Researcher: The target is a CUB domain-containing protein from Caenorhabditis japonica, perhaps one domain of it. Its sequence is: MPVISQSGSNGTMVSPNYPSEYDSYDEQVYQISVALGMQVNMTIDDFTTEVDADYLNIYNSTLQSNSTLVATLSGAFVAPFNYISPSNHMSLKFVSDGSLQYKGWHMYWSIC
The binder is a nanobody, numbered sequentially from its first residue, and it starts as: QVQLVESGGGLVQPGGSLRLSCAASGFTLSDYLVNWYRQVPGQGLEWVTSIARDGFTVYADSVKGRFTVSRDNPKSTVSLQMNSLKPEDTGVYYCMAINDELDSERHWGQGTQVTVSS

Structure prediction before any mutation:
């Protein structure tokens, strides 16, 4: 499972194949690391997945663990979702199972 | 027996308040991140808010400033205080607990109905 990593001052991340449907049995990790002393301001502006079976976890660290988990997003919701990391690192993990696939999600981030 | 049960739903007029509860039994809720979702009839499930193990909270923009999520780990409960309710808040509200170390350990409640109507 290759990790998708970004750094710098801003960027975008998307679910696999976005805006086409993501794949079954995806498990994709995304990491954002910015300069020490800065934070990451991220916004999800489009989000549709199969509820429960497919989800996006948001972590306050480059390590995905129970202790760094801050939110689990699933289903559909009216964008935007906004989160500002407490440090210069954050990560996301997208998990899909073998059932229905949807367009997934799109996010953008910047330093703050 | 692992169980999450929501309660506290009902019919309320616009501008009113409700307090939902999500009670866990059969597992240690303090080890779990807890989410609230809602489903409008005929539409998909919408994420509403999350509360992390350490009490850190995040909210959907549509509810920010009106809803407050809290947890009481000794009582194995999570509460959702909903103020300034609007007709668009109508739906079935579900709580879900997840422990990321065991991705398959997700526990859903069966839902409680919230209706905001005059």
């Amino acid at each position: 499972m290759p990790v998708i990593s970004q750094s710098g001052s801003n960027g975008t991340m998307v679910s696999p194949n976005y805006p086409s449907e993501y794949d079954s049995y995806d498990e994709q990790v995304y990491q954002i690391s910015v300069a020490l002393g800065m934070q990451v301001n991220m916004t999800i502006d489009d989000f549709t997945t199969e509820v429960d079976a497919d989800y996006l976890n948001i972590y306050n660290s480059t390590l995905q663990s129970n202790s760094t988990l801050v939110a689990t997003l699933s289903g559909a919701f009216v964008a935007p979702f906004n989160y500002i990391s407490p440090s210069n690192h954050m990560s996301l993990k997208f998990v899909s199972d073998g059932s229905l696939q949807y367009k997934g999600w799109h996010m953008y981030w910047s330093i703050c | 027996q692992v169980q999450l049960v929501e309660s506290g739903g009902g019919l309320v007029q616009p501008g009113g308040s409700l307090r939902l509860s999500c009670a866990a039994s059969g597992f240690t809720l303090s080890d779990y991140l807890v989410n609230w979702y809602r489903q409008v009839p005929g539409q998909g499930l919408e994420w509403v808010t999350s509360i992390a193990r350490d009490g850190f909270t995040v909210y959907a923009d549509s509810v920010k400033g009106r809803f407050t999520v809290s947890r009481d780990n000794p009582k194995s409960t999570v509460s959702l205080q909903m103020n300034s309710l609007k007709p668009e808040d109508t739906g079935v509200y579900y709580c879900m607990a997840i422990n990321d170390e065991l991705d398959s350990e997700r526990h859903w409640g069966q839902g409680t109905q919230v209706t905001v109507s005059s």

Modeller: Everything described here, contacts and outcomes alike, is computed by a structure prediction model rather than measured, and real binding may differ.

Researcher: Trial 1 is F56Y+I98V+N99R. In the binder's CDR2, Phe56 rests against the target's Val70 and Tyr83. In CDR3, Ile98 touches the target's Thr72 and Asn99 hydrogen-bonds to its Asn66. Is the F56Y+I98V+N99R variant worth pursuing for binding?

Modeller: No, it is predicted to bind worse, so the starting sequence remains the working design. The model finds no reliable placement for the new side chains. One possible reason is that arginine is much larger than asparagine and charged, but the three replacements can't be separated.

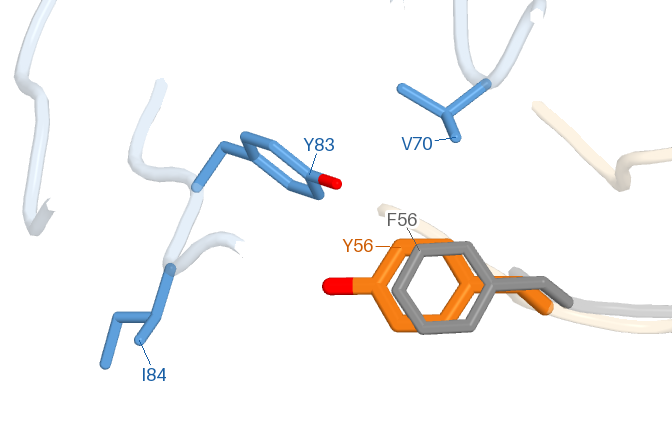
F56Y near the target's Val70 and Tyr83, with the old side chain in gray, the new one in orange and the target's residues in blue. Only one of the repeated predictions is pictured each time, with dashes for its possible hydrogen bonds; the text counts only contacts that most of the models share.

Researcher: Trial 2 is E101D. Glu101, in CDR3, lies against the target's Asn66. Kindly let me know what you would expect E101D to do to the strength of binding, if anything.

Modeller: Probably strengthen it, so the predictions carry E101D into the working design. Asp101 still lies against the target's Asn66, and its side chain now hydrogen-bonds to that residue's backbone. The shorter acid probably suits this spot better. Some contacts disappear elsewhere: Tyr37's hydrogen bond to the backbone of the target's Ser74, Asp61's contact with Pro80 and Ile98's with Thr72.

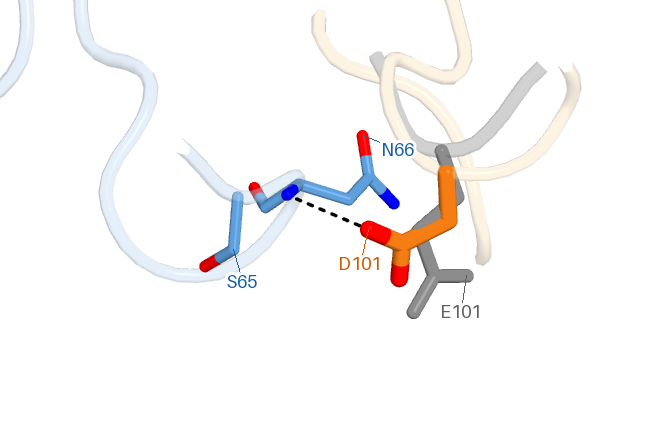
E101D beside the target's Ser65 and Asn66.

Researcher: Trial 3 is L33Y+F56L+D100T. Leu33, in CDR1, nestles against the target's Leu69, Val70 and Ala71. Phe56 covers Val70 and Tyr83. Asp100, in CDR3, forms a salt bridge with the target's Lys93, hydrogen-bonds to Asn57 and Tyr59, and meets Asn66 through a backbone hydrogen bond. Does L33Y+F56L+D100T compromise recognition of the target?

Modeller: Yes, recognition is predicted to be badly compromised, and the working design stands. The model can't place the variant's side chains dependably. Threonine has no charge to offer Lys93, which may contribute, though the trial doesn't isolate it.

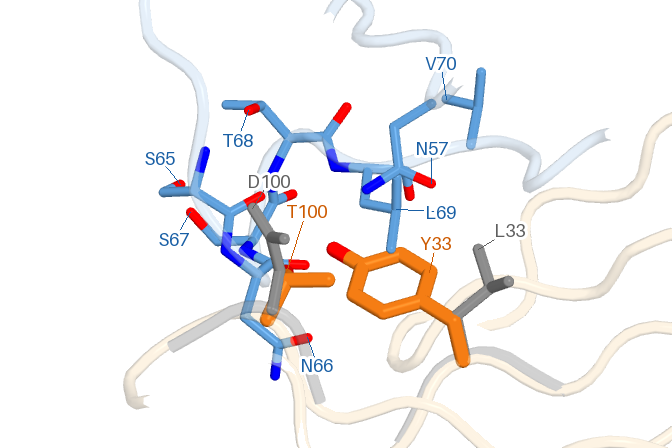
D100T and L33Y, laid onto the earlier design's pose, near the target's Asn57, Asn66, Leu69 and Val70.

Researcher: Trial 4 is L33F, a single replacement of the leucine that sits against the target's Leu69, Val70 and Ala71. Identify the impact of L33F on the binding strength of this binder.

Modeller: Predicted binding strength decreases sharply, and Leu33 stays. Phenylalanine is also greasy, so lost hydrophobicity is an unlikely cause. Its bulkier ring may not fit where leucine does, but with no trustworthy pose for the variant, that is only an inference.

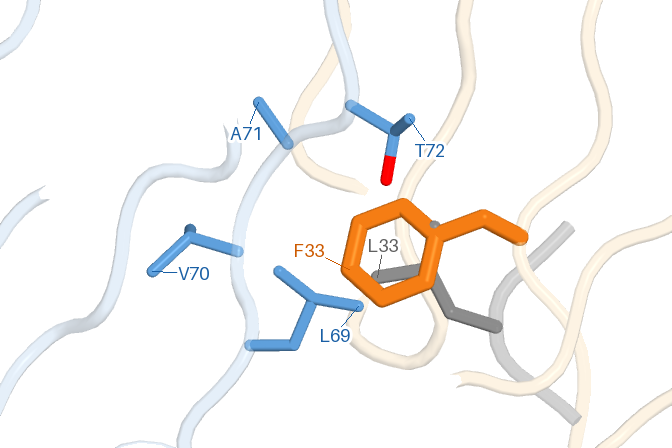
L33F near the target's Leu69, Val70, Ala71 and Thr72.

Researcher: Trial 5 is D100S+D101T, two neighbours in CDR3. Asp100 has its salt bridge to the target's Lys93 and its bonds to Asn57, Tyr59 and Asn66; Asp101 hydrogen-bonds to the backbone of Asn66. Is the D100S+D101T variant worth pursuing for binding?

Modeller: No, it is predicted to bind far worse, and both aspartates stay. The new contacts can't be read reliably. The pair removes two negative charges, one of them facing Lys93, which plausibly hurts. How much each replacement costs is unknown.

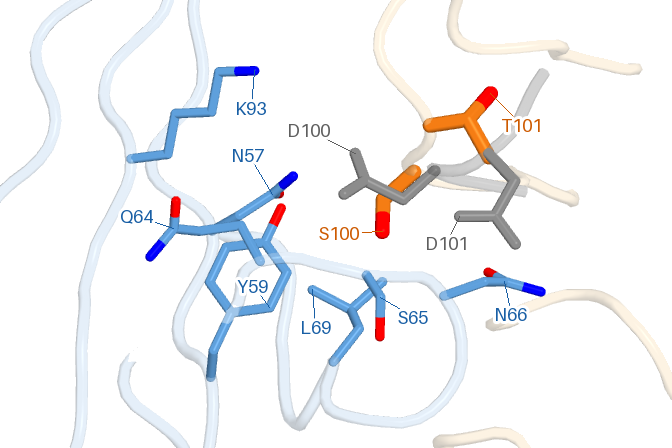
D100S and D101T near the target's Asn57, Tyr59, Asn66 and Lys93.

Researcher: Trial 6 is R53V+F56G, both in CDR2. Arg53 only grazes the target's Asn66 and Ser67, while Phe56 lies on Val70 and Tyr83. Kindly let me know what you would expect R53V+F56G to do to the strength of binding, if anything.

Modeller: Probably strengthen it, and by a large margin, so both replacements join the working design. Val53 still only brushes the target's Asn66, and Gly56 has no lasting contact. The listed contacts don't explain the gain, since the pair gives up Phe56's contacts. Nor can the credit be divided between the two.

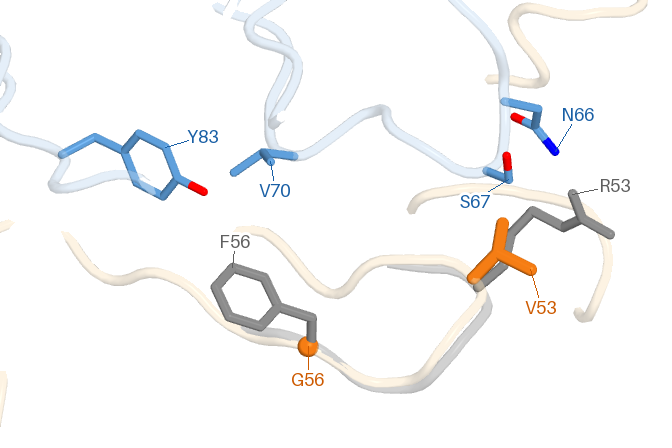
R53V and F56G near the target's Asn66, Ser67, Val70 and Tyr83.

Researcher: Trial 7 is L33D+M96R. Leu33 sits against the target's Leu69, Val70 and Ala71, and Met96, in CDR3, against Thr72. Does L33D+M96R compromise recognition of the target?

Modeller: Yes, recognition is predicted to suffer severely, and the working design is unchanged. No dependable pose emerges. The likely trouble is charge: aspartate at 33 would face a greasy patch of the target. The part played by M96R stays open.

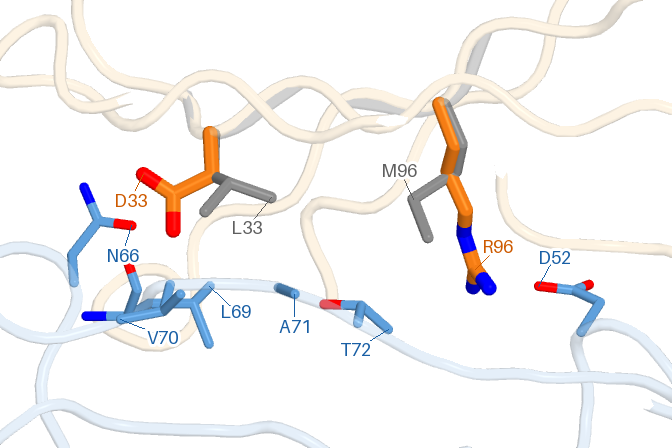
L33D and M96R, laid onto the earlier design's pose, near the target's Leu69, Val70, Ala71 and Thr72.

Researcher: Trial 8 is L33R+D100E. It replaces the leucine on the target's Leu69, Val70 and Ala71, and lengthens the acid that pairs with Lys93 and bonds to Asn57, Tyr59 and Asn66. Identify the impact of L33R+D100E on the binding strength of this binder.

Modeller: Predicted binding strength decreases greatly, so neither is kept. The variant's contacts are too uncertain to describe. A long, charged arginine is a poor match for the greasy patch, which may be enough. Glutamate keeps the negative charge at 100, but its own effect is hidden here.

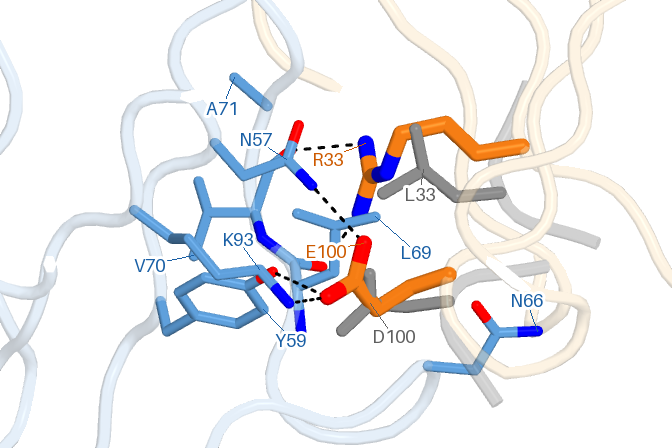
L33R and D100E near the target's Asn57, Tyr59, Leu69, Val70 and Lys93.

Researcher: Trial 9 is M96V, on its own. Met96 reaches the target's Thr72 from CDR3. Is the M96V variant worth pursuing for binding?

Modeller: No, it is predicted to bind worse, though the drop is smaller than in the trial before. Met96 stays. Val96 has no steady contact with the target, probably because its side chain is too short to reach Thr72.

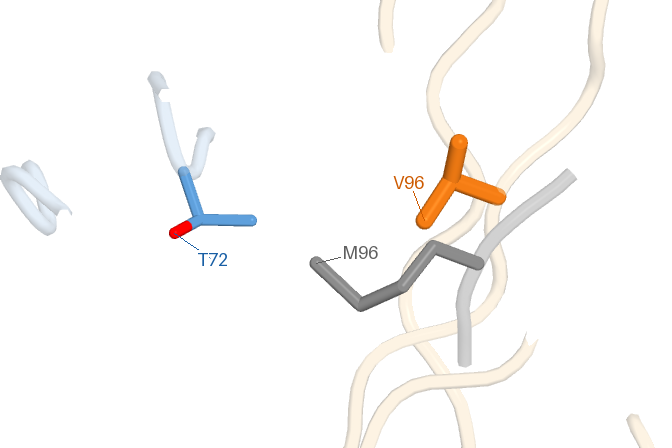
M96V beside the target's Thr72.

Researcher: Trial 10 is L33F+D100E+R106H. Leu33 and Asp100 have the contacts already described. Arg106, near the end of CDR3, forms a salt bridge with the target's Asp52 and lies against Tyr55. Kindly let me know what you would expect L33F+D100E+R106H to do to the strength of binding, if anything.

Modeller: Probably weaken it a great deal, so all three old residues stay. The model gives no firm placement for the new ones. L33F is already predicted to be very costly alone, so it may account for much of this. The trial says little about the other two.

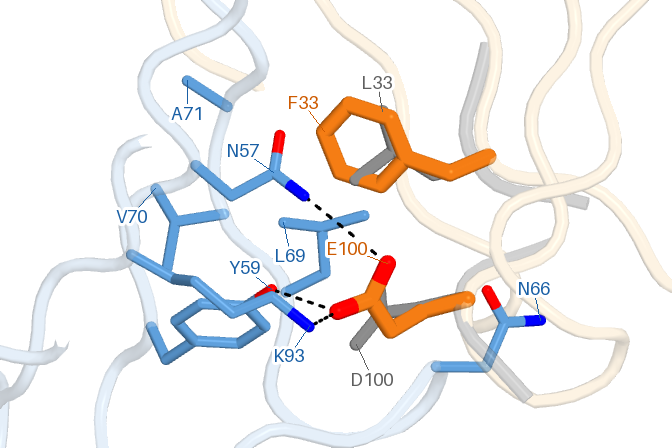
L33F and D100E near the target's Asn57, Tyr59, Leu69, Val70 and Lys93.

Researcher: Trial 11 is D31L+N99T+R106W. Asp31, in CDR1, makes a backbone hydrogen bond to the target's Asn66. Asn99 also lies against Asn66, and Arg106 pairs with Asp52 beside Tyr55. Does D31L+N99T+R106W compromise recognition of the target?

Modeller: Yes, recognition is predicted to be heavily compromised, and the working design holds. The new contacts can't be resolved. Tryptophan has no positive charge to answer Asp52, a plausible loss, but the three effects are mixed.

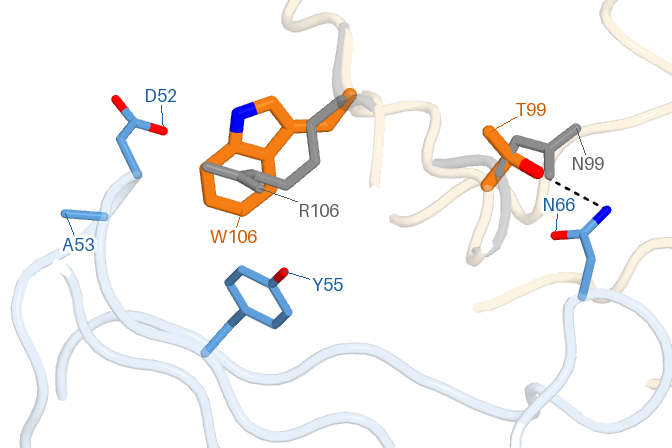
N99T and R106W near the target's Asp52, Tyr55 and Asn66.

Researcher: Trial 12 is V58I+N99F. Val58, in CDR2, touches the target's Val70, and Asn99 lies against Asn66. Identify the impact of V58I+N99F on the binding strength of this binder.

Modeller: Predicted binding strength decreases, so both old residues stay. Ile58 actually touches more of the target: Val70, Phe81 and Tyr83. Phe99 still lies against Asn66. But Asp100 loses its hydrogen bond to Asn57 and its packing against Asn66, and Asp101 loses its bond to Asn66's backbone. The bulky phenylalanine may disturb its acidic neighbours, though V58I can't be ruled out.

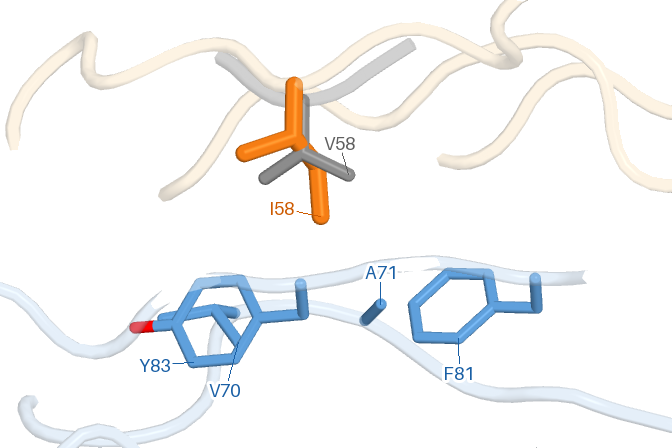
V58I near the target's Val70, Phe81 and Tyr83.

Researcher: Trial 13 is D31Y+I98V+D100P. Asp31 offers its backbone to the target's Asn66, Ile98 lightly touches Asn57, Asn66, Leu69 and Thr72, and Asp100 holds Lys93, Asn57, Tyr59 and Asn66. Is the D31Y+I98V+D100P variant worth pursuing for binding?

Modeller: No, it is predicted to bind far worse, and the working design stays put. Tyr31 keeps the backbone hydrogen bond, and Val98 still makes light contact. Pro100 touches only Asn66 and Leu69. Proline can't form Asp100's salt bridge, the likeliest loss here. Ser104 also loses its hydrogen bond to Tyr55, while Asp101 gains contact with Ser65.

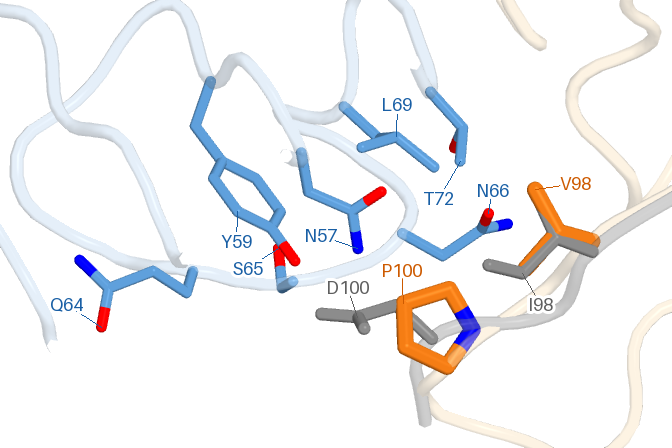
I98V and D100P near the target's Asn57, Tyr59, Asn66, Leu69 and Thr72.

Researcher: Trial 14 is S50N+N99L+D101N. Ser50, in CDR2, sits against the target's Ala71. Asn99 and Asp101 both meet Asn66, the latter with a hydrogen bond to its backbone. Kindly let me know what you would expect S50N+N99L+D101N to do to the strength of binding, if anything.

Modeller: Probably weaken it severely, so none is adopted. The model settles on no clear pose. Leucine can't hydrogen-bond through its side chain as asparagine can, which may matter beside Asn66, but no single replacement can be blamed.

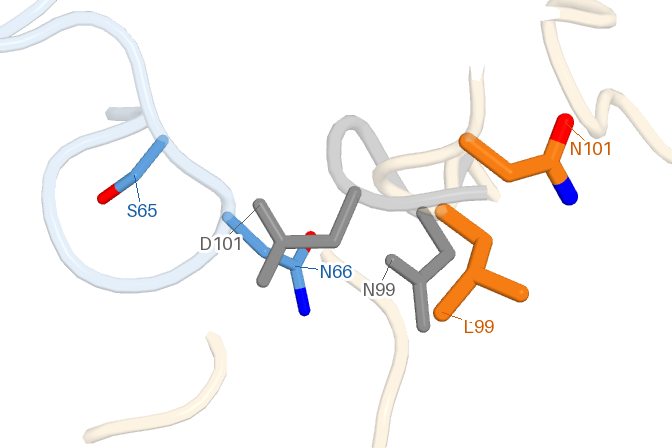
N99L and D101N, laid onto the earlier design's pose, near the target's Ser65 and Asn66.

Researcher: Trial 15 is L33R+D100S, at the leucine on Leu69, Val70 and Ala71 and the aspartate that pairs with Lys93. Does L33R+D100S compromise recognition of the target?

Modeller: Yes, recognition is predicted to be severely compromised, and both old residues remain. Again the new side chains have no reliable position. The pair places a charge against a greasy patch and removes one opposite Lys93; either could hurt.

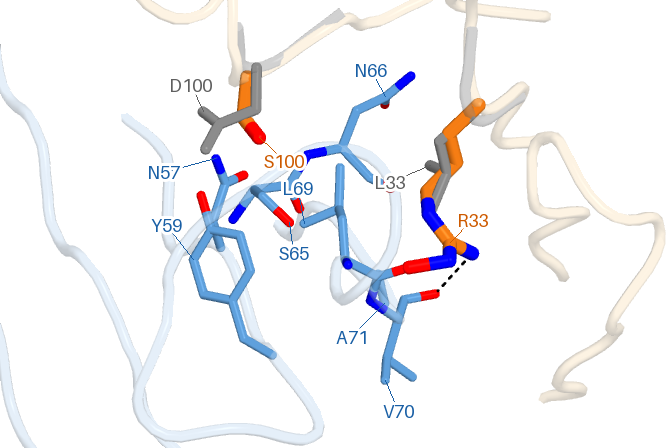
L33R and D100S near the target's Asn57, Tyr59, Asn66, Leu69 and Val70.

Researcher: Trial 16 is D31E+G56S+R106K. Asp31 makes its backbone hydrogen bond to Asn66, Gly56 has no lasting contact, and Arg106 pairs with Asp52 and touches Tyr55. Identify the impact of D31E+G56S+R106K on the binding strength of this binder.

Modeller: Predicted binding strength increases, and all three enter the working design. Glu31 keeps the backbone bond, and Ser56 still has no steady contact. Lys106 stays against Asp52 but loses the modelled salt bridge and the touch on Tyr55. Asn35, in CDR1, gains contact with Thr72. These changes don't clearly explain the gain, and it can't be assigned to one replacement.

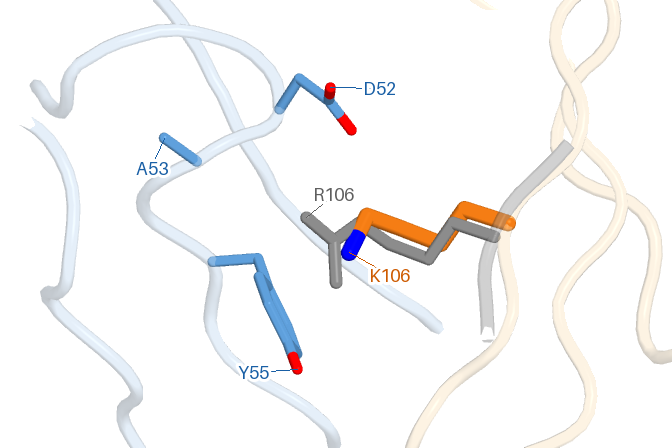
R106K near the target's Asp52 and Tyr55.

Researcher: Which design is best overall, and what does it carry?

Modeller: The one from trial 16, predicted to bind far better than the start. It carries D31E, R53V, F56S, E101D and R106K. Its sequence is: QVQLVESGGGLVQPGGSLRLSCAASGFTLSEYLVNWYRQVPGQGLEWVTSIAVDGSTVYADSVKGRFTVSRDNPKSTVSLQMNSLKPEDTGVYYCMAINDDLDSEKHWGQGTQVTVSS

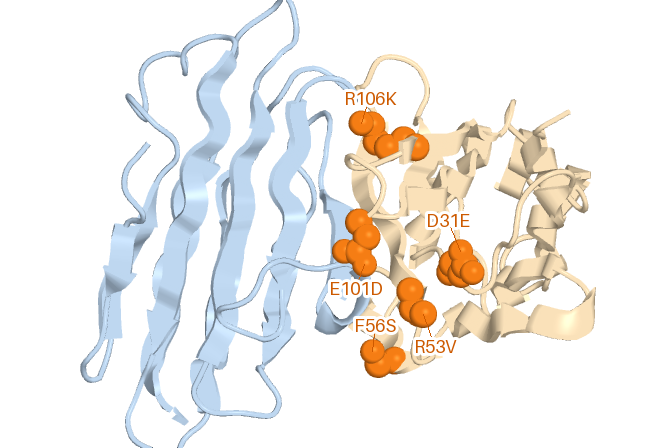
The whole final complex, with the target in pale blue, the binder in pale orange and the side chains that differ from the start as orange spheres.

Researcher: What does this target want from a binder?

Modeller: The predictions favor a leucine at 33, against the target's Leu69, Val70 and Ala71. Phenylalanine fails there alone, and tyrosine, aspartate and arginine fail in combinations, so avoid both bulk and charge. At 96, keep methionine's reach to Thr72; valine loses it.

They also favor aspartate at 100, facing Lys93, Asn57, Tyr59 and Asn66. Serine, threonine, proline and glutamate all appear only in losing variants, always with other replacements, so the case is strong but not isolated. At 101, aspartate beats glutamate directly. Asparagine at 99 is the safer choice beside Asn66, since arginine, threonine, phenylalanine and leucine all sit in losing combinations.

Near Asp52, a positive side chain at 106 looks sensible: lysine is in the best design, while histidine and tryptophan occur only in losing groups. At 31, the contact comes from the backbone, so the side chain's role is unclear, though glutamate is in the best design. In CDR2, positions 53 and 56 don't seem to need large side chains: small ones there accompany predicted gains, for reasons the contacts don't show.